# Mutating an antibody Fv against a helix-turn-helix protein

The target was an HTH cro/C1-type domain-containing protein from Pseudomonadota. The site was a mostly helical surface with adjoining loops.

Target sequence: MNARALVAWNVRRIRVDRGIPQEQLAFDAGIDRSYMGRIEQQKENPTIDLLDRIATTLGIHLSELFAEPAKGATPPKPMSRGRKPPRPSRDRK

Starting Fv: VH: EVKLVESGGGLVKPGGSLKLSCTASGITLRKYGMSWVRQIPEKRLEWVASIYTSGTTLYPDSVKGRFTISRDNVRNILYLQMSSLRSEDTALYYCAREGHLDYWGQGTLVTVSS VL: DIVMTQAAFSNPVTLGTSASISCRSTKSLLDSNGNASLYWYLQKPGQSPQLLIYQLSRRASGVPDRFSSSGSGTDFTLRISRVEAEDVGVYYCAQQKEFRWTFGGGTKLEIK

Modelled complex:
């Protein structure tokens, strides 16, 4: 995978695993909502500073945004129905 | 409700070793980075270790080579192995969730004294 | 390391008035987008630190809007409007540039 693809895949994987909607992540990171969407669509070349901010918002190390998918990993599934979950305070499936 | 509980503190002589534990409930540690932060009795806060879900660990120079952060994702426990302890390591040791350090335990006291 | 500096005490404040707490860093905390890796924590007597503000000006969940934070470069201010008795404690600024945390020495807020 190229760099944009790795970022898109890891951002979506991590936020979906925690039950965080894309717009909530954008809000928490102080990033424009449509810009966050374009990052996940691989349509943007975000700065290192922006990626650093996403990583700290997610509580991950920056290197995790570039982790290769595990062998056999499937694309992260969309969040269920349009109801926004609360901010993360507990583990979400 | 997220709850972090530190344990394993106590009195130890200089040069000794001690292993701290942080037991988590209401949060799955494998999903988050975690850190240890200590508080010197005069109220100063000092970060001492981080571990991320990738297994990456970070330490300040003051403890690098002496402290090891680790975790057991099955038991949901974070650890801090401390060795070659010095009097300046005397502090209340907290575990906290990485990102913004938004959840903290109540701390466990480590006293290093001859 | 980035050193964070705070005065040890604020002036005692009257309930219902405003307080300001200052913090300075030895390096700029700004990124290329005008954001900063600056944090504020409150430690109430006998309690663990609690997050108030993250990433310069964003309030943590449950933190009332009478808490605000601003600044740029190396100078930062936490402002508390309409101070309440429950606001008593020590306020720490912190930064985590490059994933390496450093904390200010704390500023004690007192009610007179």

All structures and binding changes here were computed, not measured. Binder residues carry VH or VL and are numbered sequentially along each chain; unprefixed residues are the target's. Each variant was compared with the template, the best design so far.

## VH G to K at position 26, Y to D at 32, Y to L at 52; VL Y to A at 54

VH Y32 had rested against R18, and VH Y52 against G59, I60 and H61. VL Y54 had grazed D28, while VH G26 had no steady partner. The predicted effect on binding was strongly unfavorable. No reliable pose emerged, possibly because aromatic packing was lost.

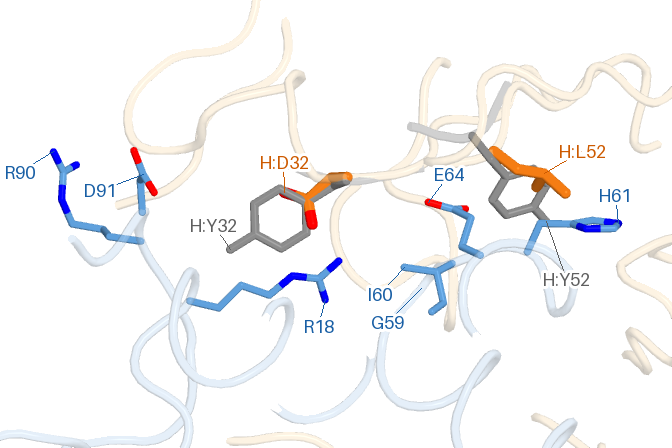
VH Y to L at 52 and Y to D at 32, overlaid near R18 and G59–H61, with old side chains gray, new ones orange and target residues blue. Throughout, dashed lines are the polar contacts of just the one model drawn; the text goes by what most predictions agree on, which may be fewer bonds.

## VH Y to L at position 52

This CDR-H2 tyrosine had covered the G59–H61 loop. With this mutation alone, modelled binding worsened greatly. The Fv could not be placed confidently, suggesting that branched leucine was a poor substitute for the broad, flat ring.

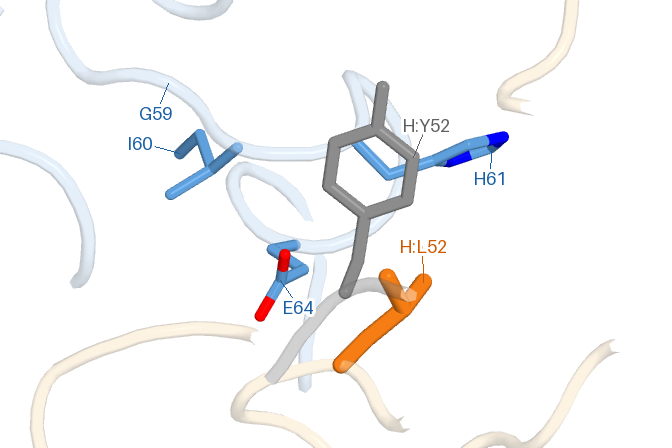
VH Y to L at 52, beside G59, I60 and H61.

## VH T to D at position 53, L to N at 58; VL Q to R at 55, R to Q at 58

Hydrogen bonds had joined VH T53 to E64, VL Q55 to R53 and T56, and VL R58 to the F27–D28 backbone. VH L58 had brushed H61. Against the template, the prediction was far worse. Docking became uncertain, perhaps because aspartate would face acidic E64 and arginine basic R53.

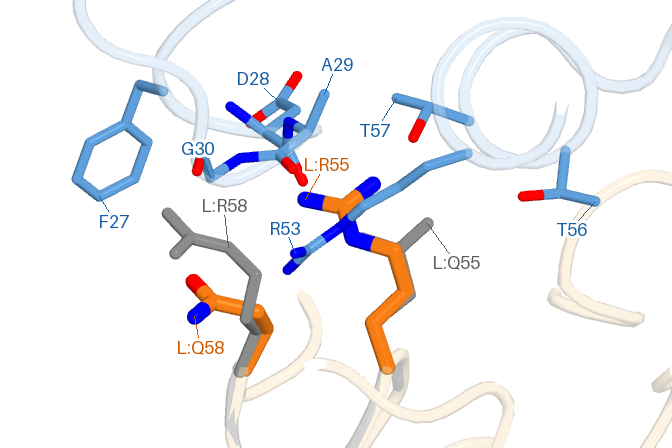
VL Q to R at 55 and R to Q at 58, overlaid near F27, D28 and R53.

## VL Q to N at position 96

This CDR-L3 glutamine had just reached T56. Shortening it was expected to weaken binding. Asparagine still grazed T56, but the pose shifted and VL F99 left H61, so the cost may have been indirect.

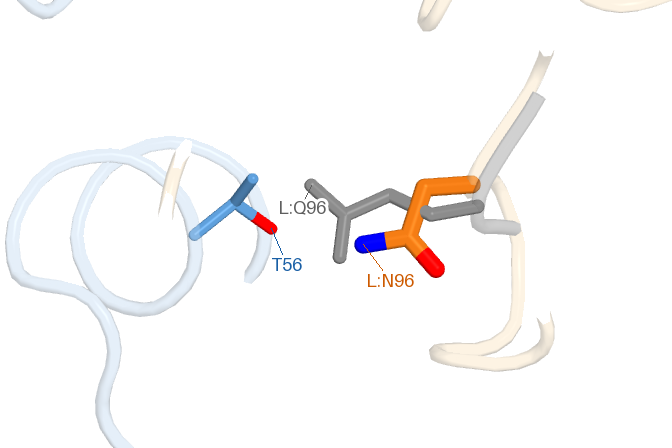
VL Q to N at 96, beside T56.

## VH G to K at position 26; VL N to Y at 35, Y to D at 54, F to L at 99

VL N35 had hydrogen-bonded to R53, VL Y54 had skimmed D28, and VL F99 had lain against T56, H61 and L62. VH G26 had no lasting contact. The mutations produced much weaker predicted binding. Without a dependable pose, crowding at R53 and repulsion from D28 were only possibilities.

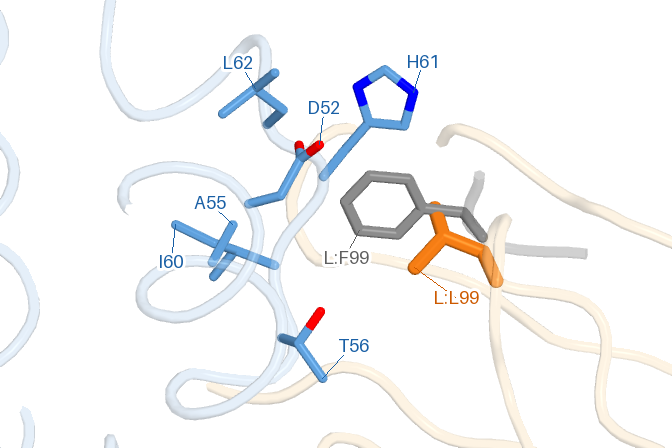
VL F to L at 99, beside T56, H61 and L62.

## VL N to D at position 33

This CDR-L1 asparagine had lightly touched T47 and L50. The computed verdict was improved binding. Aspartate packed against R53 and formed a salt bridge with it. VL D31 also paired with R53 and lost its close approach to like-charged D49, although VL N35 lost its R53 hydrogen bond. Adding negative charge without bulk probably suited the arginine. This variant became the template.

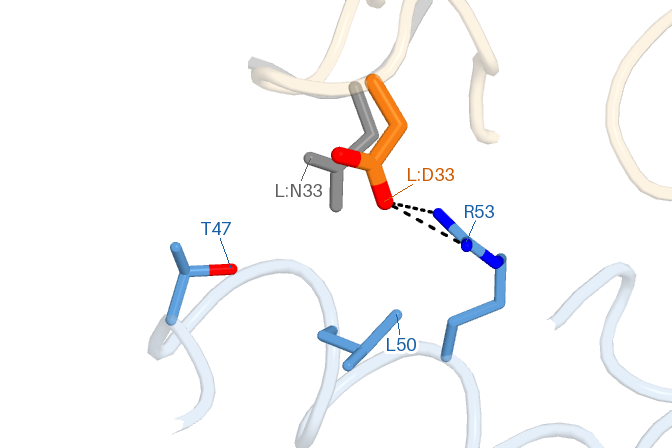
VL N to D at 33, beside T47, L50 and R53.

## VH S to D at position 54, E to Q at 98; VL D to E at 31, D to P at 33

VH S54 had contacted E64, VH E98 had grazed G59, and both VL aspartates had paired with R53. The predicted effect was heavily unfavorable, with no convincing pose. Proline cannot form a salt bridge, and VH D54 may have repelled E64.

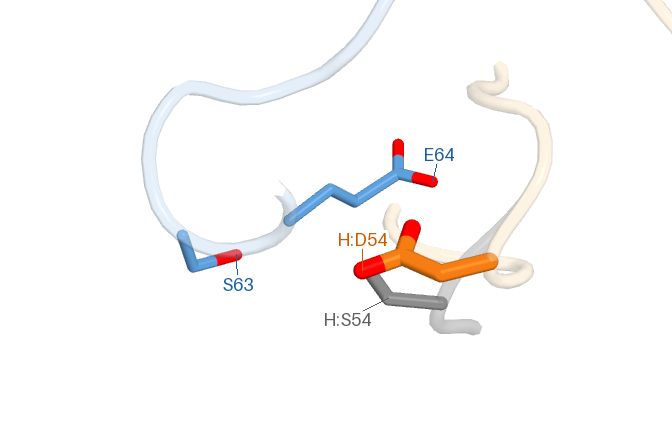
VH S to D at 54, beside S63 and E64.

## VH L to I at position 58, G to D at 99; VL Q to L at 55, R to Y at 58

VH L58 had brushed H61, and VH G99 had skimmed T56 and G59. VL Q55 had contacted R53 and T57, and VL R58 the F27 backbone. Modelled binding worsened sharply. The Fv docked differently, with VH D99 near R33 and E23, VL L55 on P85, and VL Y58 along G82–P85. These contacts apparently could not replace the original interface.

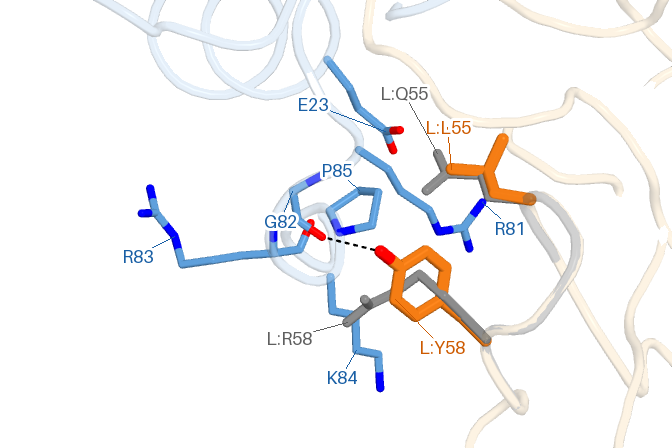
VL R to Y at 58 and Q to L at 55, with the old binder overlaid, near G82–P85.

## VL Y to S at position 39

This tyrosine had made only glancing contact with T56. The variant was predicted to be worse than the template. Serine had no steady contact, VL D33 stopped packing against R53, and VL D31 approached D49 again. The ring may have braced CDR-L1.

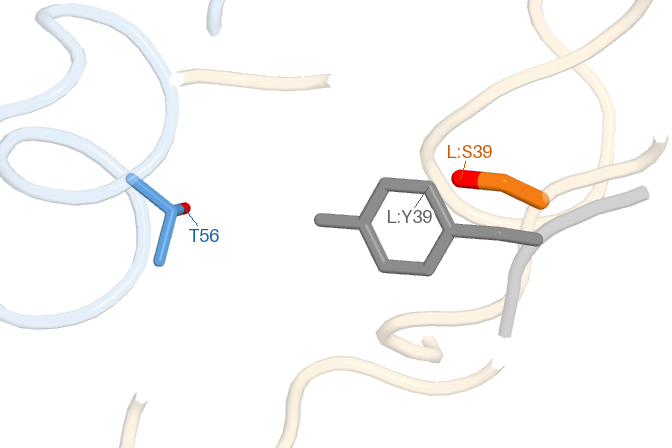
VL Y to S at 39, near T56.

## VH Y to M at position 52; VL D to R at 31, Q to Y at 96, F to N at 99

VH Y52 had covered I60 and H61, and VL D31 had paired with R53. VL Q96 and VL F99 had met T56, the latter also H61 and L62. The set was expected to weaken binding greatly. No trustworthy pose remained, plausibly reflecting lost rings and a positive charge facing R53.

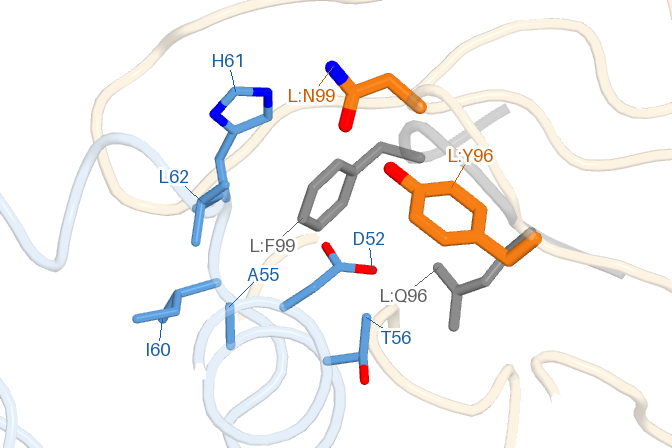
VL F to N at 99 and Q to Y at 96, overlaid near T56, H61 and L62.

## VH K to Y at position 31, Y to L at 52; VL D to N at 33, F to S at 99

The VH K31 backbone had bonded to R18, and VL D33 had paired with R53. Both rings had touched H61 and its neighbors. The result was far weaker predicted binding, without a reliable pose. Leucine at VH 52 had already been costly alone, so the other mutations could not be judged.

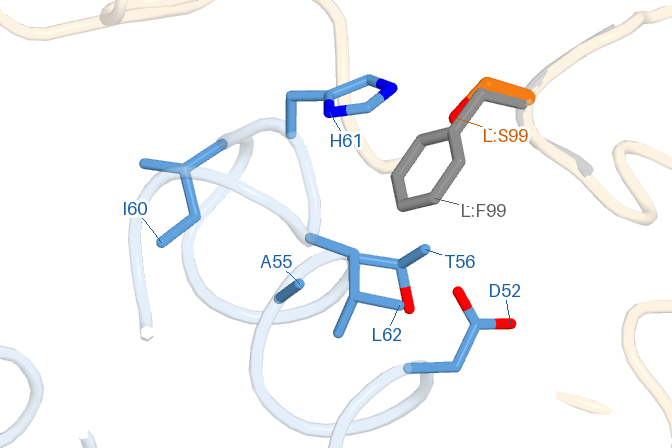
VL F to S at 99, overlaid near T56, H61 and L62.

## VH Y to S at position 52

The tyrosine had rested on I60 and H61. The computed verdict was much worse binding, and placement became uncertain. Serine kept a hydroxyl but presumably lacked the ring's reach and packing surface.

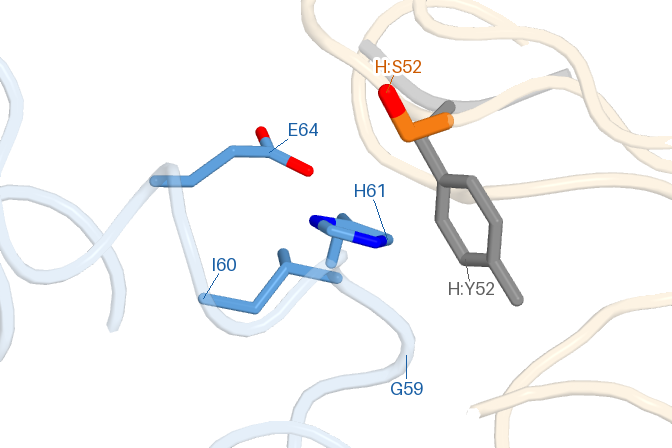
VH Y to S at 52, overlaid near I60 and H61.

## VH G to S at position 33, E to Q at 98; VL Q to L at 55, F to K at 99

VH G33 had bonded backbone to backbone with G59, which VH E98 grazed. VL Q55 had contacted R53 and T57, and VL F99 had covered T56, H61 and L62. The predicted effect was favorable, and this variant became the template.

VH S33 kept the backbone bond and added a side-chain hydrogen bond to the G59 backbone, while VH Q98 stayed marginal. VL L55 packed against A29 and R53. VL K99 formed a salt bridge with D52 and a hydrogen bond to T56. CDR-H2 contacts also rearranged, with VH T53 taking over I60 from VH Y52. The new polar pairings probably helped, but no mutation could be credited alone.

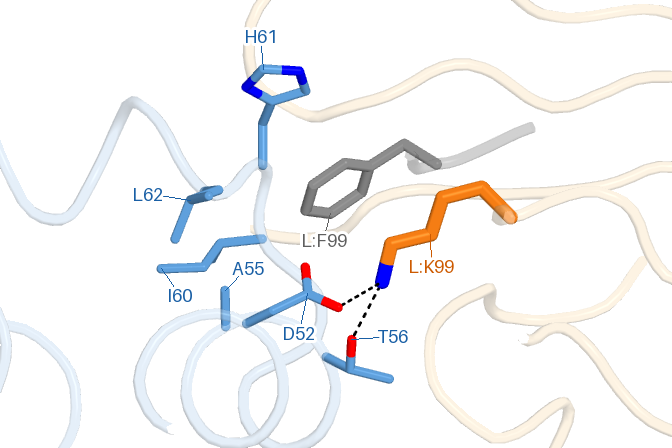
VL F to K at 99, beside D52 and T56.

## VH G to R at position 26, Y to L at 52, S to T at 54, D to G at 102

VH Y52 and VH S54 had leaned on H61; the other positions had no steady partners. Modelled binding fell steeply. VH L52 and VH T54 still touched H61, so the contacts did not explain the drop, though it matched earlier losses of this tyrosine.

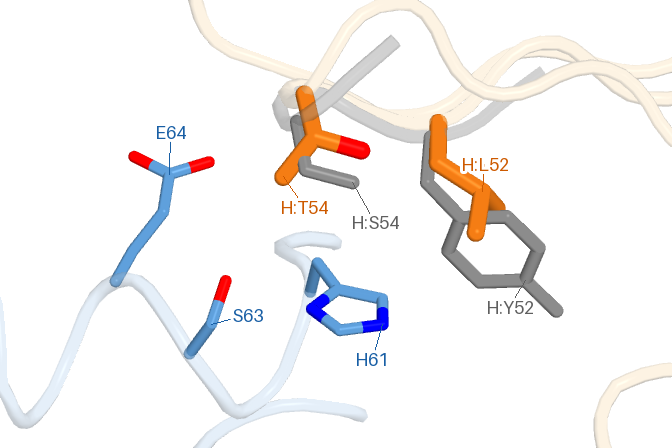
VH S to T at 54 and Y to L at 52, near H61 and E64.

## VH S to A at position 54, D to Y at 102; VL D to L at 33, Y to K at 54

VL D33 had bonded to T47 and R53, VL Y54 had touched D28, and VH S54 had met H61. VH D102 had no regular partner. The prediction came out far below the template. VH A54 retained H61, VL K54 paired with D28, and VL L33 packed against L50 and R53. However, CDR-L1 lost an R53 salt bridge and contacts with T47 and D49, which may have outweighed those gains.

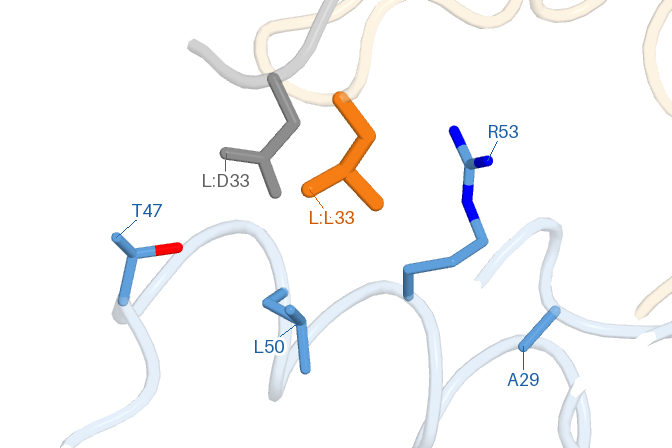
VL D to L at 33, beside T47, L50 and R53.

## VH K to S at position 31

This CDR-H1 lysine had formed a salt bridge with D17 and a backbone hydrogen bond to R18. Serine was expected to weaken binding. The pose shifted and the backbone bond survived, pointing to the missing charge pair as the likely cost.

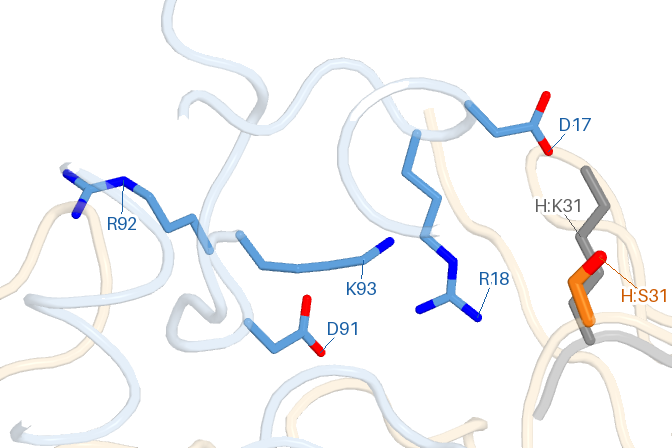
VH K to S at 31, beside D17 and R18.

## VL K to Q at position 99

This lysine had engaged D52 and T56. Glutamine produced much weaker predicted binding. It only brushed D52, the pose shifted, and VH H100 lost T57. A long polar side chain apparently could not stand in for the positive charge.

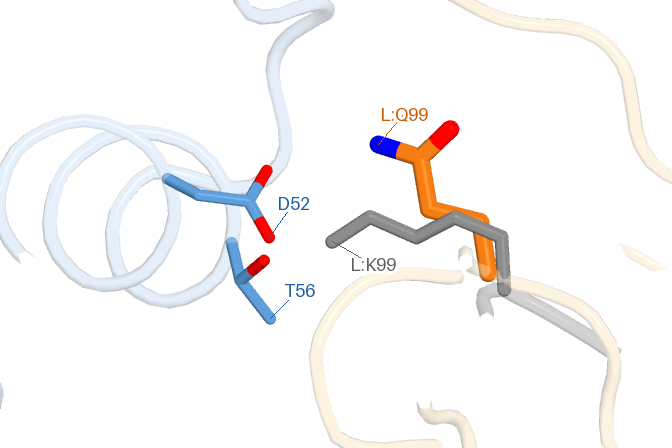
VL K to Q at 99, beside D52 and T56.

## The final design and what the predictions favored

The best design carried VH G to S at position 33 and E to Q at 98, plus VL N to D at 33, Q to L at 55 and F to K at 99. Its predicted binding was far better than the starting Fv's, with moderate confidence in the interface.

Final Fv: VH: EVKLVESGGGLVKPGGSLKLSCTASGITLRKYSMSWVRQIPEKRLEWVASIYTSGTTLYPDSVKGRFTISRDNVRNILYLQMSSLRSEDTALYYCARQGHLDYWGQGTLVTVSS VL: DIVMTQAAFSNPVTLGTSASISCRSTKSLLDSDGNASLYWYLQKPGQSPQLLIYLLSRRASGVPDRFSSSGSGTDFTLRISRVEAEDVGVYYCAQQKEKRWTFGGGTKLEIK

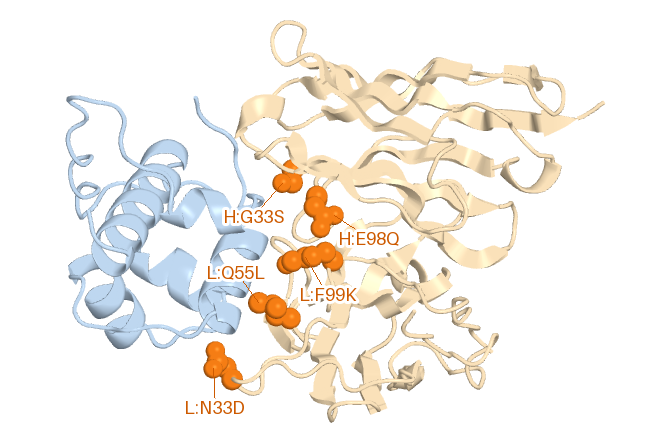
The final complex, with the target pale blue, the binder pale orange and mutated side chains as orange spheres.

The predictions favored matched charges: aspartate at VL 33 for R53, lysine at VL 99 for D52, and lysine at VH 31 for D17. They also favored tyrosine at VH 52 against H61, and keeping VL Y39 and VL Q96 despite their modest contacts. A small hydrogen-bond donor at VH 33 and leucine at VL 55 fitted too, though they were supported only as part of a group.

The changes to avoid were removing the VH 52 ring, neutralizing those charge pairs and, on weaker evidence from combined mutations, adding like charges opposite R53 or E64.